The target was lactoylglutathione lyase, also known as glyoxalase I, an enzyme that helps cells detoxify methylglyoxal. The site was a largely hydrophobic face of its beta strands, together with the adjoining loops.

Target sequence: MIHQVGQIMLYVNNQDEALTFWTEKAGFHVVAKEDNGQGMKWIEIAPSLKAETSFVLHDKQTIAKLQPELELHTPSIMFFTEDLDQLYQDFSNQNITVGDIVDMPSGRVFNFADHENNYFAVMEKKTKTSSK

Starting design, a 93-residue minibinder: SRYRDSFRAGKQELIVELDDEGVTVEPASEDHGFTEEELATLKAEEKRLSKIYKQYKKEHGEDDEEAMEEIEEYVMIQVAFALSLISLRRKQQ

Modelled complex:
């Protein structure tokens, strides 16, 4: 049985700019880098080194040539955070383009854009406590 | 089951209602500040979510409280994301 999502491929136009966005602005960490010396680079990033799921940044142009049948668009991704207000402030301070926070009965959310204007969602998910 | 509530992002507010006729998403007031394009985006999302909501209700039945709660939450989250995205796109202009 499949027990987790391991890696999600993000195909980007500029890997160095993507790395800067996700690590320096969005607070992700580099998990691994691979460079085959022939122009192919894989950059694995994650929200923390303990995260179960990571992203792998691939050069879109390179992959399009190797596998022209592969769909390379960024998938819809919803992130979770325990402190939405703090994240919103941190992203704003880093000049990440963010939508307004939307309050709804079941939770709080906002959208943000990456360096290539792909859109992502963030929902607040607090760690459960013994109070009910 | 009937659900109705408001969603707020900055100065913009939407009223969302779920009932037997589907999903309704509309500005809370006539002086809402949405552009024609933004209203069209909201109406397209309303139509999409109404189809999903009605089909899910038909497949599971209204008496399946767990299923109804799940689809209602899904609808609410999608409306909230649509509203946040509208505000994000304004900042990119």
């Amino acid at each position: 049985m499949i027990h987790q999502v391991g890696q999600i491929m993000l195909y980007v136009n500029n890997q160095d700019e993507a790395l800067t966005f996700w690590t320096e602005k969005a607070g992700f960490h580099v998990v691994a880098k691979e460079d085959n010396g022939q122009g192919m680079k894989w950059i694995e990033i994650a929200p923390s080194l303990k995260a179960e799921t990571s992203f792998v940044l691939h050069d879109k142009q390179t992959i399009a040539k190797l596998q022209p049948e592969l769909e390379l668009h960024t998938p819809s991704i919803m992130f979770f955070t325990e402190d939405l207000d703090q994240l919103y402030q941190d992203f704003s301070n880093q000049n990440i383009t963010v939508g307004d926070i939307v309050d709804m009965p079941s939770g709080r959310v906002f959208n943000f854009a990456d360096h290539e204007n792909n859109y992502f969602a963030v929902m607040e998910k607090k760690t459960k406590t013994s109070s009910k | 089951s009937r659900y109705r509530d408001s969603f707020r992002a900055g100065k913009q507010e939407l009223i969302v209602e779920l009932d037997d006729e589907g999903v309704t998403v509309e500005p809370a007031s006539e002086d809402h500040g949405f552009t024609e394009e933004e209203l069209a985006t909201l109406k397209a999302e309303e139509k999409r979510l109404s189809k999903i909501y009605k089909q899910y209700k038909k497949e599971h039945g209204e008496d399946d409280e767990e299923a109804m709660e799940e689809i209602e939450e899904y609808v609410m989250i999608q409306v909230a994301f649509a509203l946040s995205l509208i505000s994000l796109r304004r900042k990119q202009q």

The binder laid its second helix across the site, from I77 and F81 on target M123 and M78, past target V102 and D100, to Q92 beside target N117 and Y119. Its first strand ran along target V102 to P105. All structures here were predicted, and every change in binding was a model's assessment of those structures, with nothing measured. Each round mutated the running best, and the mutations were carried forward only if the variant scored above it.

Round 1 made R89->K in the binder's second helix, where the arginine only grazed target Y119. The variant scored above the starting design and became the running best. K89 rested against Y119, so the slimmer lysine may have laid its aliphatic stem on the ring more easily.

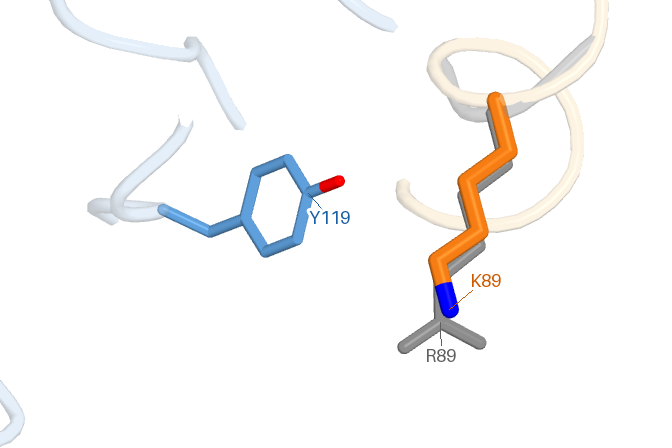
R89->K beside target Y119, with the old side chain in gray, the new one in orange and the target in blue. The close-ups each come from a single predicted structure, whose polar contacts are dashed; only those that persist from model to model count as bonds in the text.

Round 2 combined F81->M + S87->K on the same helix. F81 had sat against target M78, V109 and A121, while S87 had touched target D100 and hydrogen-bonded to its backbone. The pair scored far below the running best. The binder could not be placed reliably on the target, and this round alone could not assign the loss to either mutation.

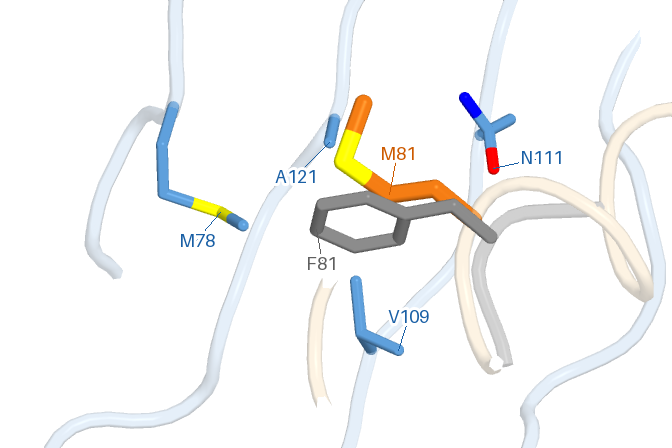
F81->M among target M78, V109, N111 and A121.

Round 3 moved to the first strand with F7->D, replacing a ring that leaned on target M104. It scored about level with the running best and was not kept. D7 had no stable partner, binder D5 left target P105, and binder R8 lost its backbone hydrogen bond to target D103. New contacts from the helix, E73 on target S106 and M76 on target M104, may have offset the loosened strand.

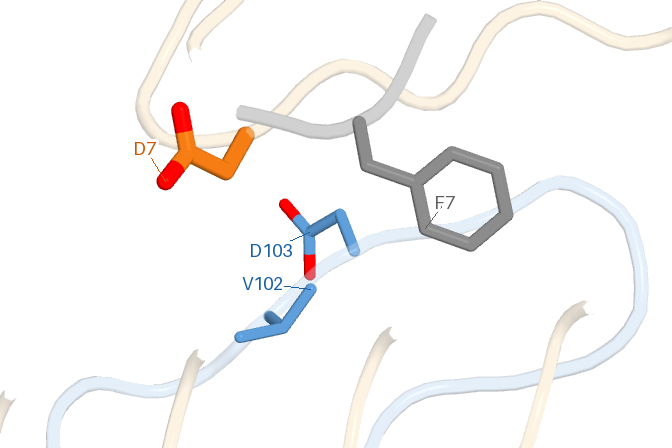
F7->D near target V102 and D103, with the old binder laid onto the new pose.

In round 4, A80->N changed a helix residue whose methyl group was tucked against target V102 and M104. This scored far below the running best, and no dependable binding arrangement emerged. Asparagine is larger and polar, so it probably lacked both room and hydrogen-bond partners between those hydrophobic side chains.

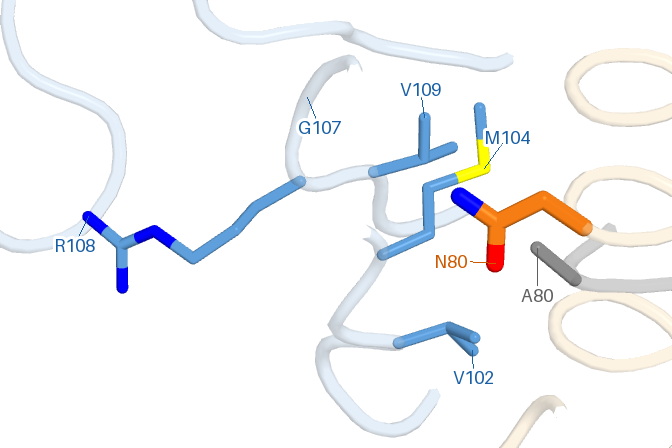
A80->N with target V102, M104 and V109 nearby.

Round 5 tested S87->R, at the serine that hydrogen-bonded to the backbone of target D100. The variant scored far below the running best, leaving its position on the target uncertain. A serine hydroxyl reaches a backbone only at close range, and a long arginine probably could not fit where helix and loop came so near.

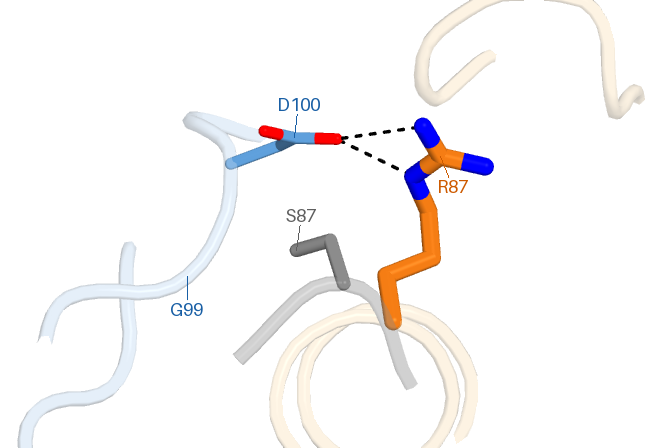
S87->R next to target G99 and D100.

Round 6 introduced I77->Y where the helix's isoleucine lay on target M104 and M123. It scored below the running best. Y77 kept both methionine contacts and added target V109, so the contacts did not explain the drop. A rigid ring with a polar tip may simply have suited this greasy patch less well.

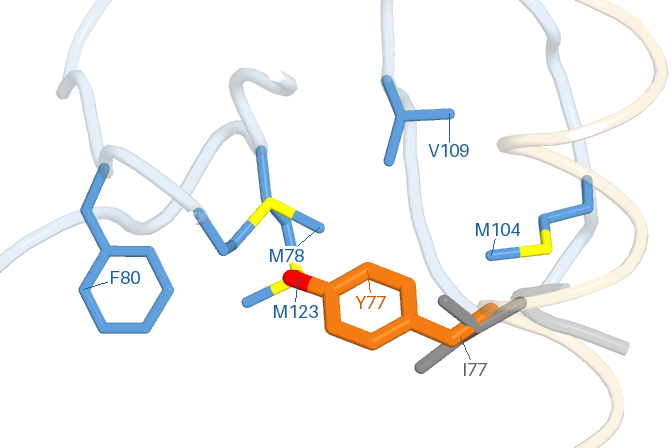
I77->Y among target M78, F80, M104, V109 and M123.

Round 7 returned to the serine facing target D100, this time with S87->H. The result fell far below the running best, with no trustworthy model of the complex. Histidine is shorter than arginine and mostly neutral, which suggested that bulk or the missing hydroxyl mattered here more than charge.

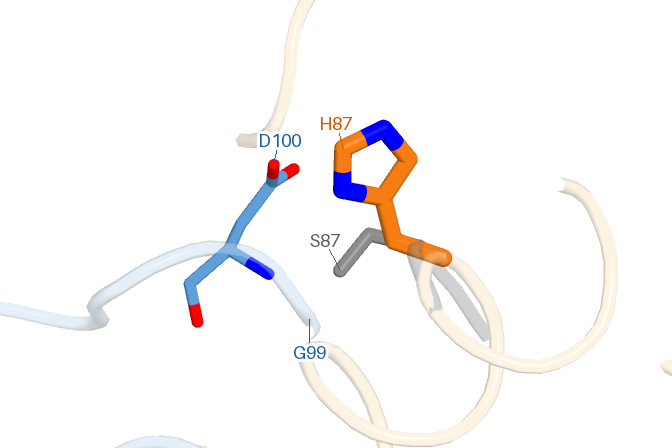
S87->H alongside target G99 and D100.

Round 8 made K91->M near the end of the helix. The lysine had formed a salt bridge with target D100 and hydrogen bonds to target Y88 and the backbone of target V98. The variant scored far below the running best and could not be positioned with confidence. One possible reason was that methionine put a long nonpolar chain among polar groups it could not satisfy.

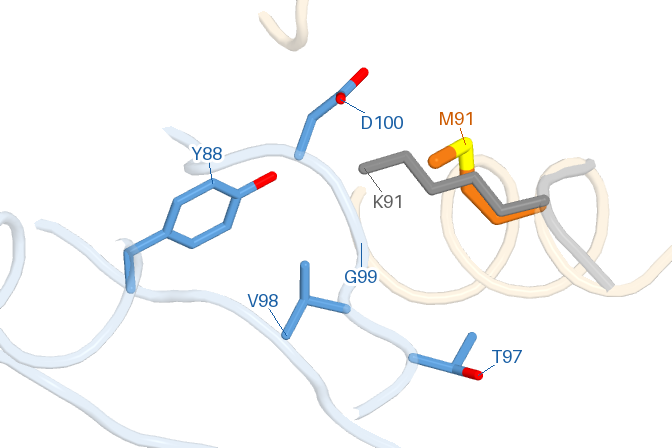
K91->M facing target Y88, V98 and D100.

Round 9 paired R8->I + L88->R. In the strand, R8 had shared a backbone hydrogen bond with target D103. In the helix, L88 had nestled between target T97 to G99, N111 to A113, and Y119. Together the mutations scored far below the running best, and the model settled on no reliable complex. Burying a charge in the leucine's pocket seemed the likelier cause, since isoleucine can still make a backbone bond, but neither mutation was tested alone.

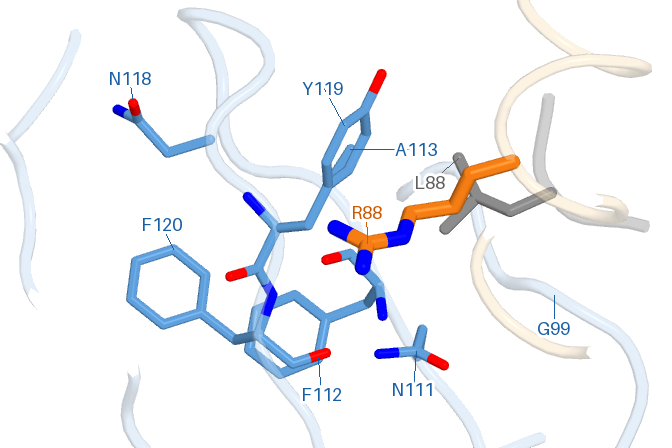
L88->R among target G99, N111, F112, A113 and Y119, with the variant laid onto the earlier design's pose.

In round 10, K91->G removed the side chain that linked the binder to target Y88, V98 and D100. The variant scored about the same as the running best, so K91 stayed. G91 made no lasting contact, while binder F7 picked up target P105. The lysine's polar bonds thus appeared dispensable, and the trouble with methionine probably lay in what it added: glycine would leave those target groups open to water.

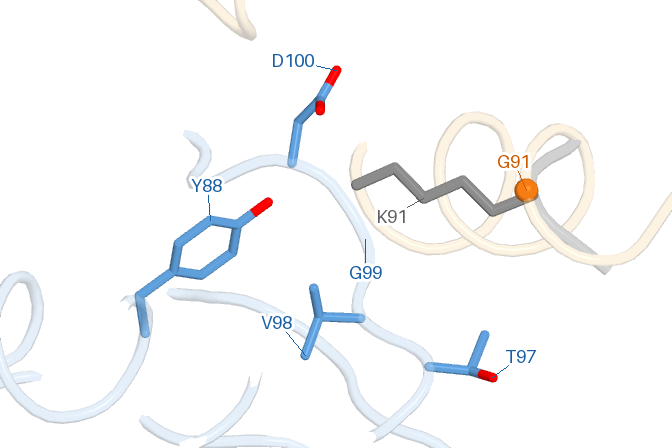
K91->G opposite target Y88, V98 and D100.

Round 11 placed A80->K at the alanine lying against target V102 and M104. It scored far below the running best, without a credible docked structure. As with asparagine, the likely problem was a larger, water-loving side chain in a tight hydrophobic space.

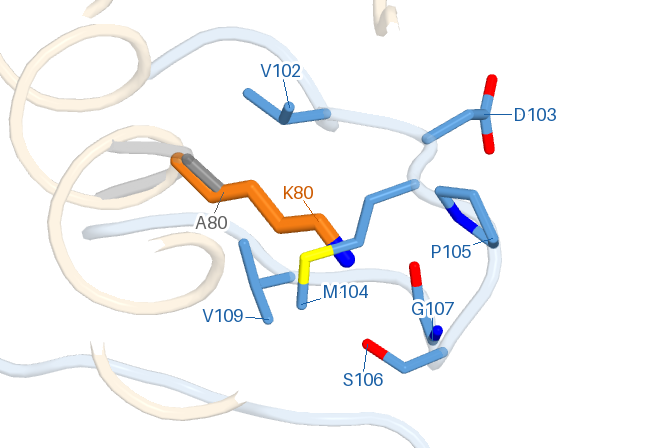
A80->K near target V102, M104 and V109, with the variant superimposed on the earlier design's pose.

Round 12 tried Q92->I at the helix's end, where the glutamine hydrogen-bonded to target N117 and Y119. This variant scored below the running best. I92 still touched Y119, and binder L85 gained a contact with target N111, but the hydrogen bonds were gone. Nonpolar contact apparently did not make up for them.

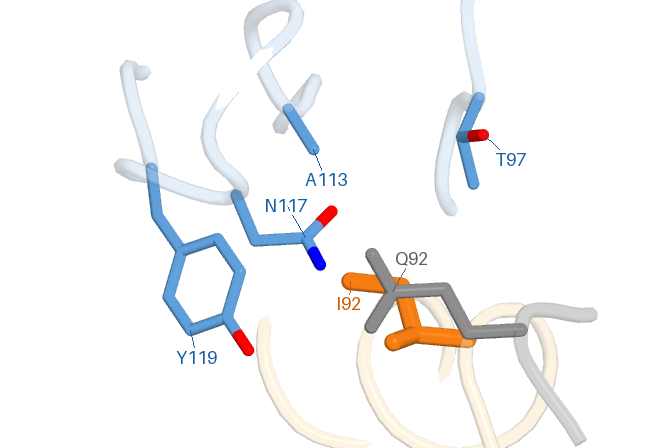
Q92->I beside target T97, A113, N117 and Y119.

Round 13 revisited the strand with F7->L, at the phenylalanine resting on target M104. The variant scored above the running best and replaced it, carrying L7 forward with K89. L7 touched both V102 and M104 of the target, while binder A9 reached V102 and binder M76 reached M104. The smaller hydrophobic side chain may have let strand and helix close more snugly around that pair.

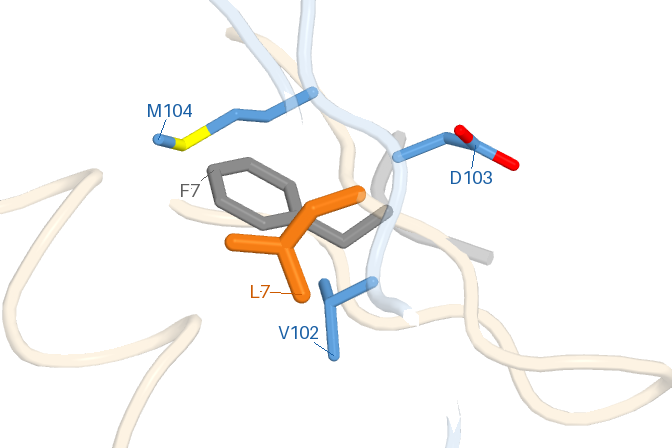
F7->L against target V102, D103 and M104.

Round 14 combined A80->K + K91->W, altering the alanine on target V102 and M104 and the lysine bonded to target Y88, V98 and D100. The combination scored far below the running best, and its placement was unresolved. A80->K had already produced a large drop alone and could account for this one, so little could be learned about the tryptophan.

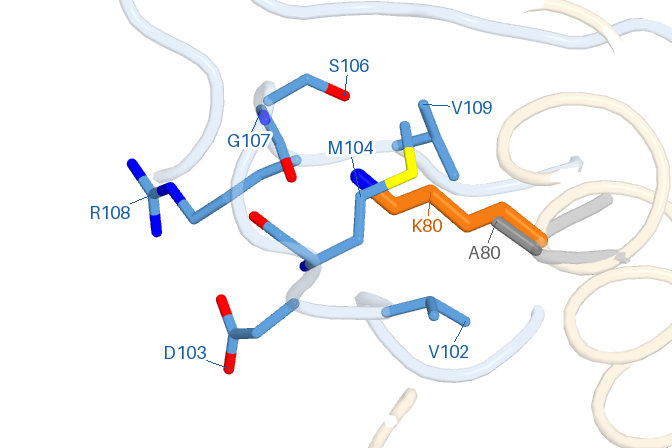
A80->K by target V102, M104 and V109, with the variant overlaid on the earlier design's pose.

Round 15 reversed a charge with E73->R, at a helix position that only brushed target S106. It scored roughly even with the running best and was not carried forward. R73 found no consistent contact, as might be expected on an exposed rim where either charge can point into water.

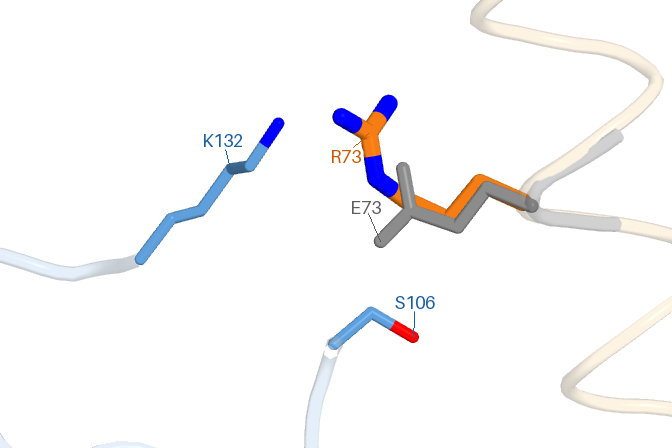
E73->R with target S106 and K132.

In round 16, Q92->F replaced the amide that bonded to target N117 and Y119. The variant came in below the running best. F92 lay against target T97 instead, and binder K91 also touched T97 while losing its salt bridge to target D100. Both hydrophobic replacements of Q92 gave up its hydrogen bonds, the simplest explanation for their shared outcome.

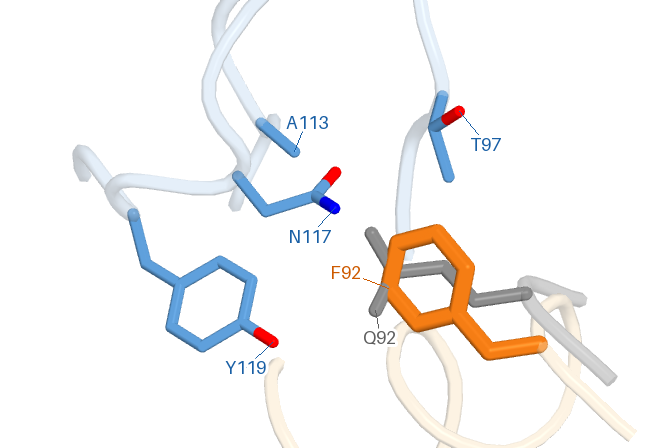
Q92->F near target T97, A113, N117 and Y119.

Round 17 made L7->R, at the strand leucine covering target V102 and M104. It scored far below the running best, and no convincing complex was predicted. Aspartate had been tolerated here, so losing hydrophobic contact was probably not the whole cause. Arginine's length or positive charge may have prevented a similar adjustment.

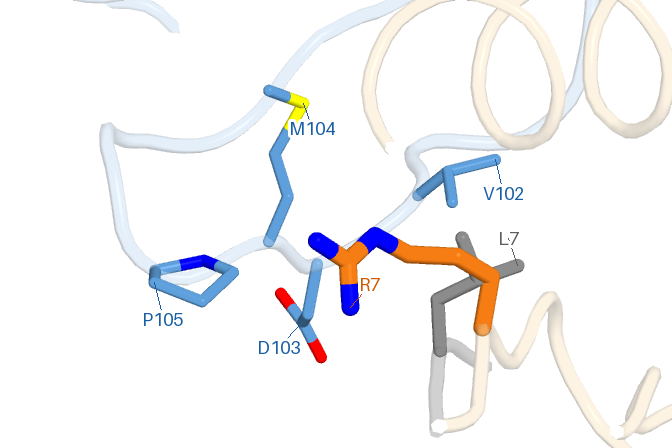
L7->R beside target V102, D103, M104 and P105.

Round 18 made M76->F + F81->M in the helix. M76 had touched target M104, and F81 had lain on target M78, V109 and A121. The pair scored above the running best and both were kept. F76 settled on target P105, while M81 retained M78 and A121. Binder A80 lost its contact with target M104, and binder S84 lost a hydrogen bond to target N111. Aromatic rings often stack well on proline, and methionine can mold itself to a hydrophobic surface, but neither mutation could be credited separately. That M81 was tolerated here pointed to S87->K as the likelier problem in round 2.

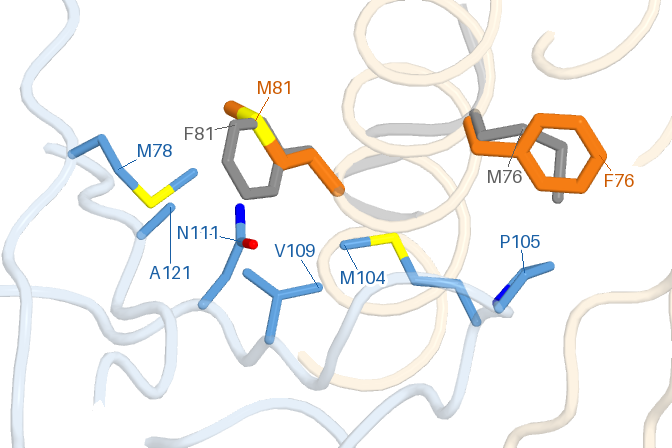
M76->F + F81->M with target M78, M104, P105, V109 and A121.

The best design overall carried F7->L + M76->F + F81->M + R89->K. It scored far above the start, and its interface was predicted with confidence.

Final sequence: SRYRDSLRAGKQELIVELDDEGVTVEPASEDHGFTEEELATLKAEEKRLSKIYKQYKKEHGEDDEEAMEEIEEYVFIQVAMALSLISLKRKQQ

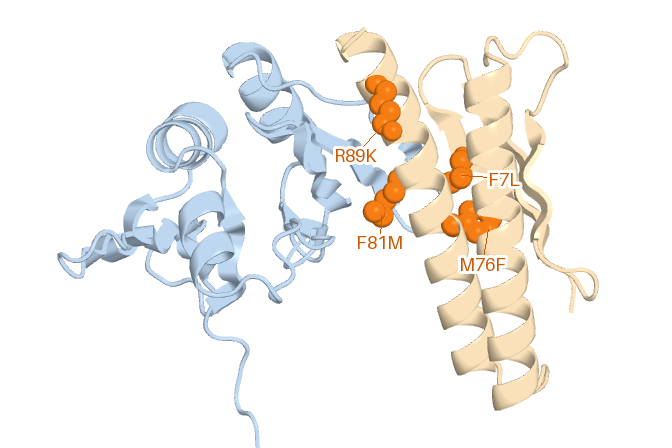
The whole final complex, with the target in pale blue, the binder in pale orange and the side chains that differ from the start as orange spheres.

The predictions favored a closely seated helix with a hydrophobic face, flanked by a strand whose backbone paired with target D103. On the binder, that meant leucine at 7 over target V102 and M104, alanine at 80 against V102, and isoleucine in preference to tyrosine at 77. An aromatic ring at 76, on target P105, was favored in combination with methionine at 81, on target M78 and A121. Binder L88 filled the pocket beside target Y119, and binder S84 bonded to the target backbone, though neither was varied alone. Toward the helix's end, the model preferred a small hydroxyl at 87 for target D100, lysine at 89 against Y119, and a hydrogen-bonding amide at 92 for target N117 and Y119.

Predicted binding suffered most with larger polar or charged residues at binder positions 80 and 87, arginine at 7, methionine at 91, and the pair that included arginine at 88. Hydrophobic residues at 92 were also disfavored, whereas position 73 accepted either charge and position 91 tolerated having no side chain. Overall, the predictions favored keeping the tightest positions small, covering the target's valine and methionines with well-fitted nonpolar groups, and meeting its polar edge with hydrogen bonds.